# Shaping a nanobody against an archaeal leucine-rich repeat protein

The target was a leucine-rich repeat domain-containing protein from Archaea, possibly a single domain of it.

Target sequence: MELVTYRGEQISKQEAYALWKIEEQINEVPEFIIEGHQVVRLNLANASLHDLKLLTPLTHLKKLHLRYTAVDDLSPLTPLTNLQELHLGGTSVSDISPLRELKQLRYLGLRYTYVSDVAPLKDLPHLELVDLVGTMVPKRDAKLDELRSKGVEVII

The site lay across the target's loops. It included tyrosines Y68, Y112 and Y114, small polar residues such as N46, S92 and S94, and the charged residues D72, R111 and K139. The binder was a nanobody of 119 residues.

Starting sequence: QVQLVESGGGLVQPGGSLRLSCAASGSIGRFLYSGWYRQAPGEQRESVASMNSNGIKNYADSVKGRFTISRDNAKNTVALQMNSLKPEDTAVYYCHAIFLFKGKTQEYWGQGTQVTVSS

In silico complex, binder last:
């Protein structure tokens, strides 16, 4: 694995390049954490990020914070199959069907988004908590009862 | 601390228009998010319209094409222009805003303003 230094950390060259492209788009240094020279946590909350394709090289991500960004299309997240935590509060997200591919998800934050249909979450085997405060999901939606029956904590 | 003060509610005939305004004052940090919510008697509070600091807007399906959210950053005001009003739009409308102040998000709600659409 070829390593380079990015912001004082030894990171794989491919992931360091991705972080550099992200920094270039958002005009600030992204907050990140590494394990084994790979980026496992990335915090882009309130950043001027609009293109999630920049994140596709970061396949080791376990935790991703995107609160208050301009993100709406989640399809670029489908290769990030190691994601365990995803925080999308305050974004323009409405279609969460791409999250069906993220089988490692444990915690999902969707508060203050435009999500109205949680069907994509039904087959996520490790989901523990979903935050739906201020979404367009009805509080009496039968799909919420299905999630709760599988042990998912639903905050609404 | 921040105070949100709503104005512009009232009684209007079906097909009419109202403009709601919400002014933020006090120790205001960096704007992150604003929205308008509404609650009719016996109903849950629902999101009507919102926008974030990058100007991305969204609307409930029931109001798309009729309502417009806007923000004046210099005055820290957010507005909801409501056109083609229907009786089902009758509700108390609440302003919601989130600011980043000294590294922490701070969430605020207005007191609500009544909108009544009745012939």
């Amino acid at each position: 694995m070829e390593l380079v230094t990015y912001r004082g950390e030894q990171i794989s060259k491919q992931e360091a390049y991705a972080l550099w492209k992200i920094e270039e788009q958002i005009n600030e240094v992204p907050e990140f954490i590494i394990e084994g020279h790979q980026v496992v946590r990335l915090n882009l909350a309130n950043a001027s990020l609009h293109d999630l394709k920049l994140l596709t090289p970061l396949t080791h991500l376990k935790k991703l914070h995107l609160r208050y960004t301009a993100v709406d299309d989640l399809s670029p997240l489908t290769p990030l199959t190691n994601l365990q935590e995803l925080h999308l509060g305050g974004t323009s997200v409405s279609d969460i069907s791409p999250l069906r591919e993220l089988k490692q998800l444990r915690y999902l934050g969707l508060r203050y988004t435009y999500v109205s249909d949680v069907a994509p979450l039904k087959d996520l085997p490790h989901l523990e908590l979903v935050d739906l405060v201020g979404t367009m999901v009805p509080k009496r939606d039968a799909k919420l009862d299905e999630l709760r029956s599988k042990g998912v904590e639903v905050i609404i | 601390q921040v105070q949100l003060v709503e104005s512009g509610g009232g009684l209007v005939q079906p097909g009419g228009s109202l403009r709601l305004s919400c002014a933020a004052s006090g120790s205001i940090g960096r704007f992150l998010y604003s929205g308008w919510y509404r609650q009719a008697p016996g109903e849950q509070r629902e999101s009507v319209a919102s926008m974030n600091s990058n100007g991305i807007k969204n609307y409930a399906d029931s109001v798309k094409g009729r309502f417009t959210i806007s923000r004046d950053n210099a005055k820290n005001t957010v507005a909801l222009q409501m056109n083609s009003l229907k009786p089902e739009d009758t509700a108390v409308y609440y302003c919601h805003a989130i600011f980043l102040f000294k590294g922490k998000t701070q969430e605020y709600w207005g007191q609500g303003t009544q909108v009544t659409v009745s012939s």

All structures and binding outcomes here came from prediction, and none was measured. Numbering runs sequentially along each chain and follows no antibody scheme. Every mutant was made from the running best binder, initially the starting design, and compared with it.

## N54I and I98F

The binder with N54I in CDR2 and I98F in CDR3 was predicted to underperform the running best. The mutations made position 54 hydrophobic and position 98 aromatic. Neither this mutant nor the starting design could be placed reliably on the target, so contacts could not explain the difference. The starting design stayed.

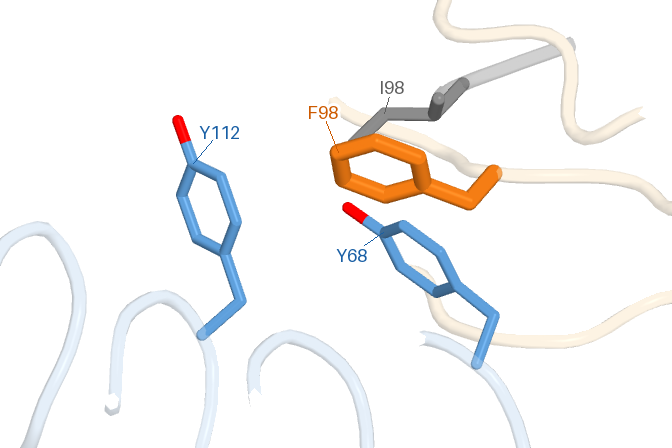
I98F is shown with target Y68 and Y112, with the old side chain in gray, the new one in orange and target residues in blue. Dashes in these pictures mark polar contacts in a single prediction; only those that persist from model to model count as bonds in the text.

## I56K and N58G

I56K and N58G, both in CDR2, likely favored complex formation, according to the prediction. A well-defined complex now emerged. Binder K56 formed a salt bridge with target D72, lay against target S92 and Y114, and hydrogen-bonded to that tyrosine through its own backbone. Binder G58 only grazed target Y114 and M136.

Lysine supplied a charge that isoleucine lacked, and glycine may have made room, but their contributions could not be separated. Both were carried forward.

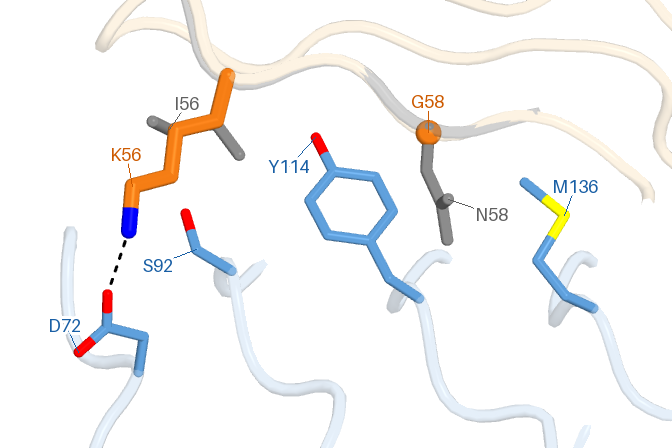
I56K and N58G are shown with target D72, S92, Y114 and M136, with the old binder laid onto the new pose.

## I98L

I98L in CDR3 was expected to lower affinity for the target. Isoleucine had rested against target Y68 and Y112, whereas leucine reached only Y112. Binder R30 also lost its hydrogen bond to the backbone of target N46, although binder N52 and K56 gained contacts. Because leucine and isoleucine differ in branching but not size, shape probably mattered here. I98 was retained.

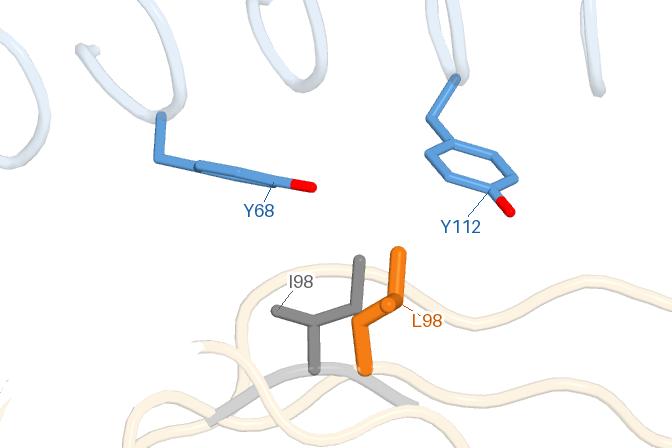
I98L is shown with target Y68 and Y112.

## S50G, L100V and E107L

S50G, L100V and E107L produced much looser predicted binding than the running best. In CDR2, S50 had brushed target Y114 and M136. In CDR3, L100 had leaned on target N46, and E107 had hydrogen-bonded to target Y112.

The mutant had no dependable placement. A leucine side chain cannot replace glutamate's hydrogen bond, which offered one possible explanation. All three mutations were dropped.

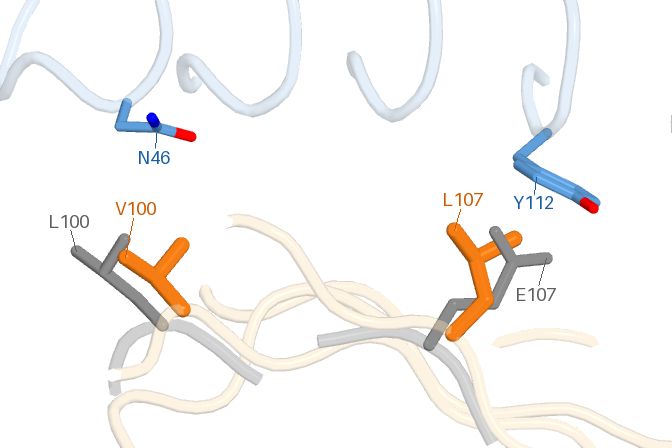
E107L and L100V are shown with target N46 and Y112, with the mutant laid onto the earlier design's pose.

## S50D, N54Q and E107R

Had S50D, N54Q and E107R been adopted, the target would have been held far more weakly, by prediction. They added a charge near target Y114, lengthened the CDR2 amide that had hydrogen-bonded to target S92, and reversed the charge facing target Y112. Any of these could have upset the fit, but no reliable complex emerged to distinguish them. The running best stood.

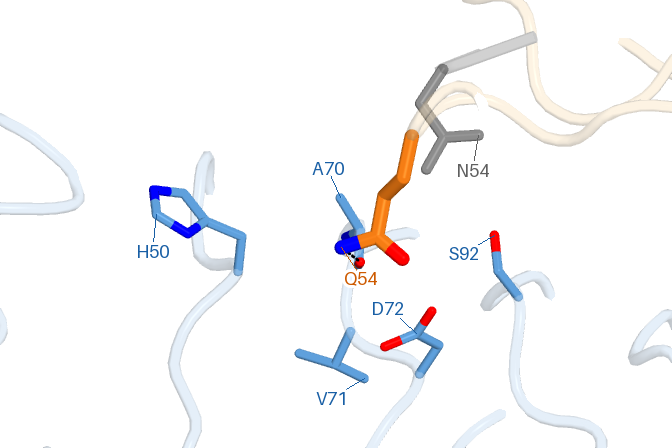
N54Q is shown with target residues including A70, D72 and S92.

## G58D

The binder with G58D was predicted to fall far short of the running best. Glycine had sat at the edge of target Y114 and M136, and with aspartate there the binder no longer docked convincingly. This single mutation suggested that the spot had little room for a side chain, or little tolerance for charge beside aromatic and nonpolar groups. Glycine stayed.

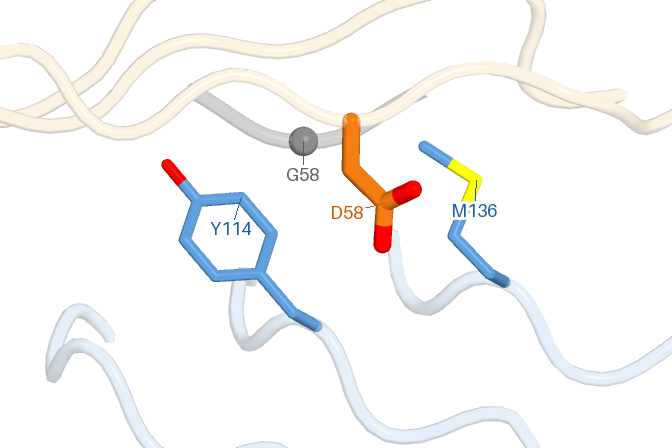
G58D is shown with target Y114 and M136.

## N52L and L100E

N52L and L100E likely disfavored complex formation, as modelled. In CDR2, N52 had hydrogen-bonded to target S92. Leucine instead lay against target G90, S92 and Y114, bonding to the tyrosine through its own backbone. Binder E100 scarcely reached target N46, where L100 had packed. The new contacts may not have repaid these losses, and neither mutation was kept.

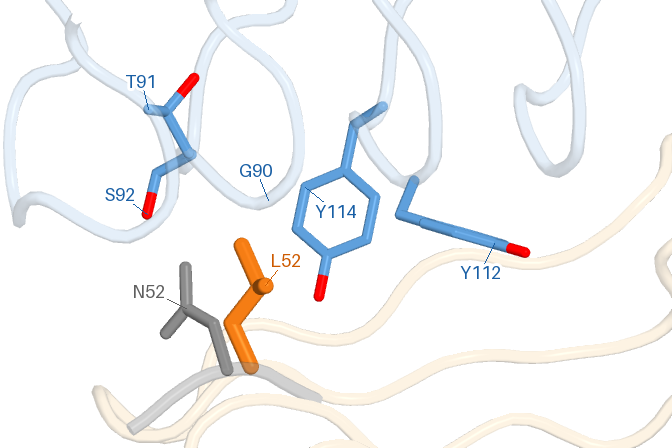
N52L is shown with target residues including G90, S92 and Y114.

## L32R, Y33R and N52D

L32R, Y33R and N52D were expected to raise affinity for the target greatly. In CDR1, position 32 exchanged packing against target Y68 for a hydrogen bond to its backbone. Binder Y33 had rested only on target Y112. R33 stretched along target Y112, T113 and Y114, hydrogen-bonding to the backbone of Y112 and T113 and also to Y114.

Binder D52 preserved the bond to target S92 and added packing and hydrogen bonds with target Y114. Binder K56 gained bonds to target S94 and the S92 backbone, while binder R30 and L100 loosened their contact with target N46.

Arginine's long, donor-rich side chain and aspartate's acceptor oxygens plausibly suited these polar loops. No mutation could be credited alone, and all three entered the running best.

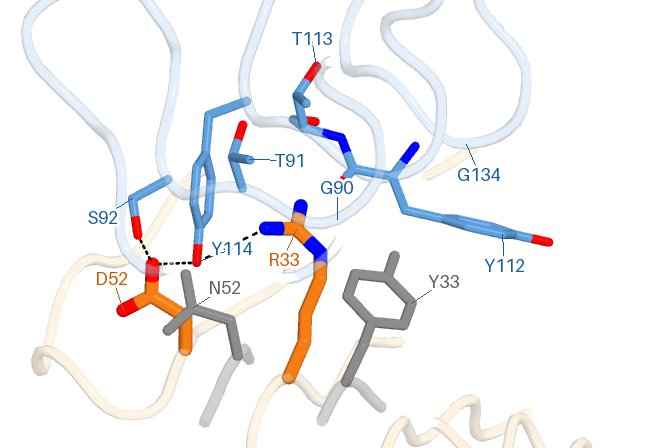
Y33R and N52D are shown with target residues including S92, Y112, T113 and Y114.

## D52S, G58Q and T105P

Compared with the running best, D52S, G58Q and T105P produced much looser computed binding. Serine removed the carboxylate that had engaged target S92 and Y114, glutamine added bulk at binder position 58, and proline constrained CDR3 where T105 had met target Y68. No trustworthy complex remained. Crowding at 58 would fit the G58D result, but the cause was unresolved. The mutant was discarded.

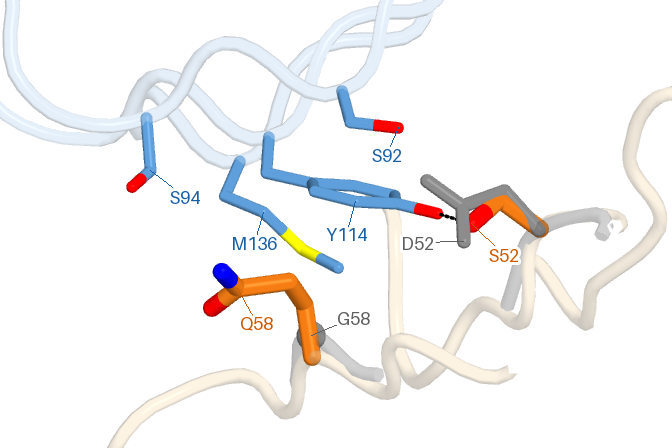
D52S and G58Q are shown with target S92, S94, Y114 and M136.

## R32Y, S50T and D52F

With R32Y, S50T and D52F, the target was predicted to be held far more weakly. The binder shifted, and its F52 lay against target T69, A70 and T91, abandoning aspartate's bonds to target S92 and Y114. Binder Y32 bonded to the backbone of target A47, Y68 and T69, and binder T50 engaged target Y114.

However, binder R33 lost its contacts with target T113 and its hydrogen bond to Y114. The new contacts apparently could not replace the earlier polar network. None of the mutations was kept.

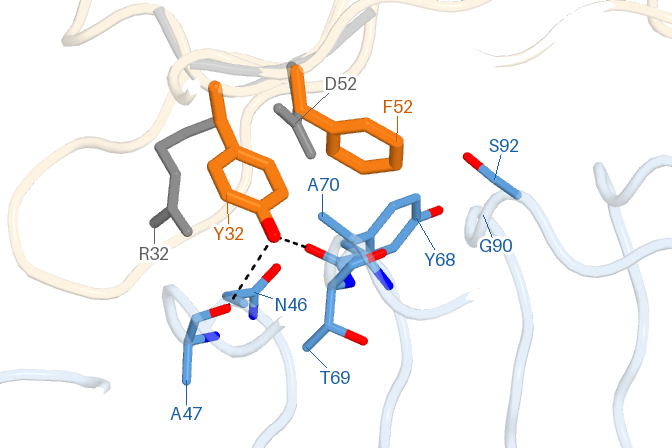
D52F and R32Y are shown with target residues including N46, Y68, T69 and A70, with the old binder laid onto the new pose.

## S50I and K56D

The binder with S50I and K56D was predicted to underperform the running best by a wide margin. Binder K56 had paired with target D72 and bonded to target S92, S94 and Y114, whereas the mutant could not be placed with confidence. Repulsion between the new aspartate and target D72 was a plausible cause, though the bulkier I50 might also have crowded target Y114. Both were dropped.

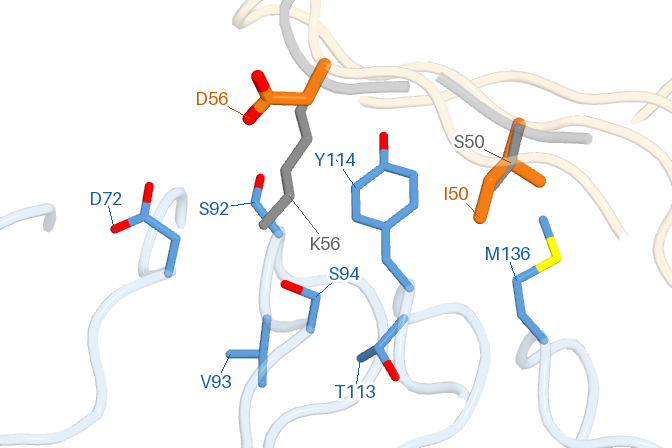
K56D and S50I are shown with target residues including D72, S92, S94 and Y114.

## N54E, L100R and T105P

In the prediction, N54E, L100R and T105P likely disfavored complex formation strongly. Binder position 54 lost its hydrogen bond to target S92 and only skimmed target A70. Binder R100 gained packing and a hydrogen bond to the backbone of target N46, while binder P105 touched target N46 as well as Y68. The lost bond, the added negative charge or proline's rigidity may have outweighed those gains. The running best was unchanged.

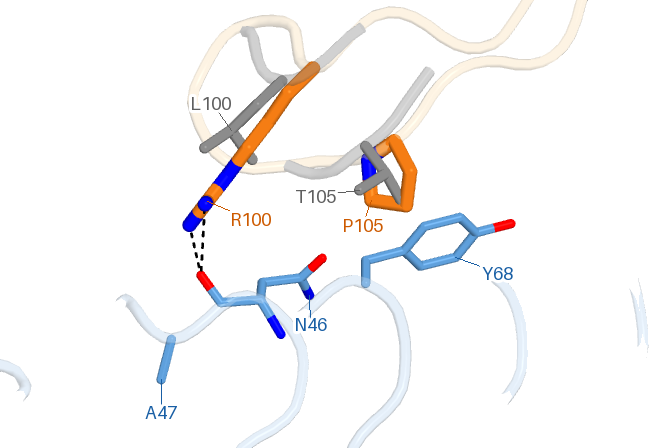
T105P and L100R are shown with target N46, A47 and Y68.

## R32P and G58D

R32P and G58D were expected to lower affinity sharply. Proline removed the side chain that had bonded to the backbone of target Y68, aspartate again replaced the glycine beside target Y114 and M136, and no credible complex was found. G58D alone had already caused a large setback, so proline's share was unknown. Neither was retained.

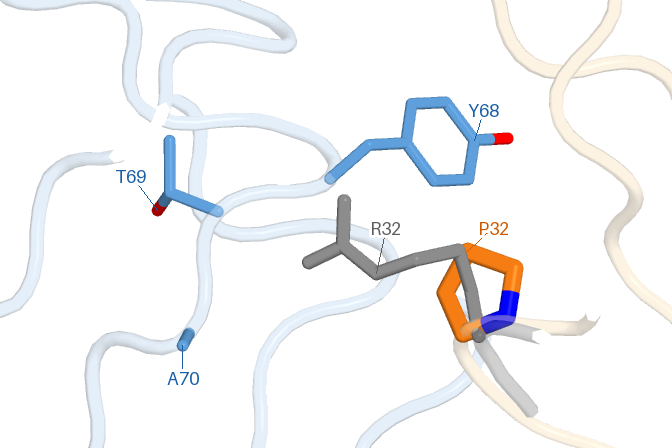
R32P is shown with target Y68, T69 and A70, with the mutant laid onto the earlier design's pose.

## H96W and I98V

H96W and I98V in CDR3 produced much looser modelled binding than the running best. Both positions still contacted target Y112, and V98 still reached target Y68, so local contacts did not explain the result.

Farther away, binder N54 lost its bond to target S92, and binder K56 lost its links to target D72 and S94. Gains included a salt bridge from binder E107 to target R111. The altered bulk may have moved CDR2 out of register. The mutant was set aside.

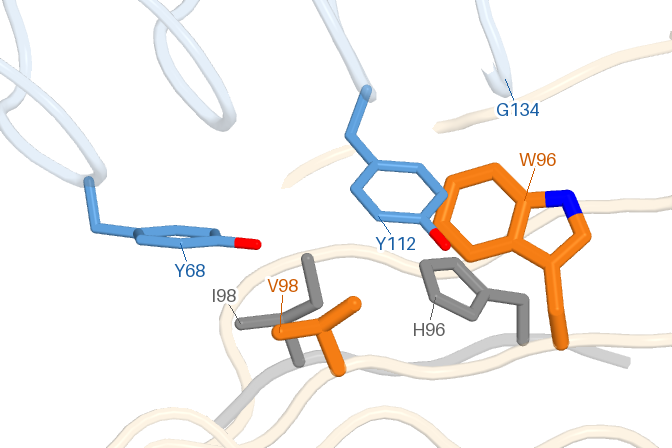
I98V and H96W are shown with target Y68, Y112 and G134.

## T105N

With T105N, the target was predicted to be held more tightly. Asparagine preserved threonine's packing against target Y68 and added a hydrogen bond to target N46. Binder R32 also switched its hydrogen bond from the target Y68 backbone to N46. The amide's longer reach probably allowed this polar pairing, and the mutation was carried forward.

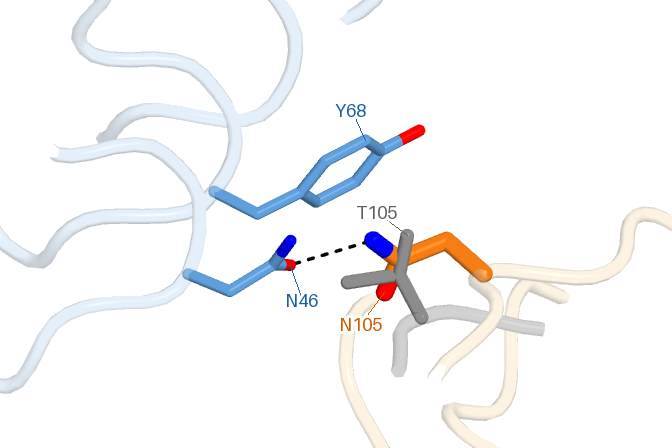
T105N is shown with target N46 and Y68.

## The final design and what this target wants

The overall best combined L32R, Y33R, N52D, I56K, N58G and T105N. It had a confidently modelled interface and was predicted to bind far better than the start.

Final sequence: QVQLVESGGGLVQPGGSLRLSCAASGSIGRFRRSGWYRQAPGEQRESVASMDSNGKKGYADSVKGRFTISRDNAKNTVALQMNSLKPEDTAVYYCHAIFLFKGKNQEYWGQGTQVTVSS

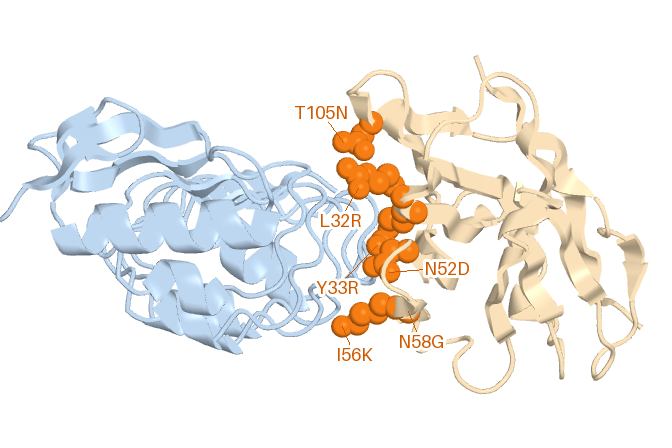
The whole final complex is shown with the target in pale blue, the binder in pale orange and side chains that differ from the start as orange spheres.

The predictions favored a polar network around target S92 and Y114. On the binder, this meant a long hydrogen-bond donor at 33 (arginine), short polar side chains at 52 and 54 (aspartate and asparagine), and lysine at 56 facing target D72. These preferences came from grouped mutations, so each remained an inference.

Single mutations supported glycine over aspartate at binder position 58, isoleucine over leucine at 98 against target Y68 and Y112, and asparagine over threonine at 105, which joined binder R32 at target N46. Binder H96 and E107 also engaged target Y112. In the binder's framework, Y37 met target G134, and Q44 and R45 met target K139.

The predictions argued against aspartate at binder position 58 and, less directly, against other bulk there, hydrophobic residues at 52, acids at 54 or 56, and prolines at 32 or 105. They did not favor gaining contacts elsewhere at the expense of the CDR2 polar network.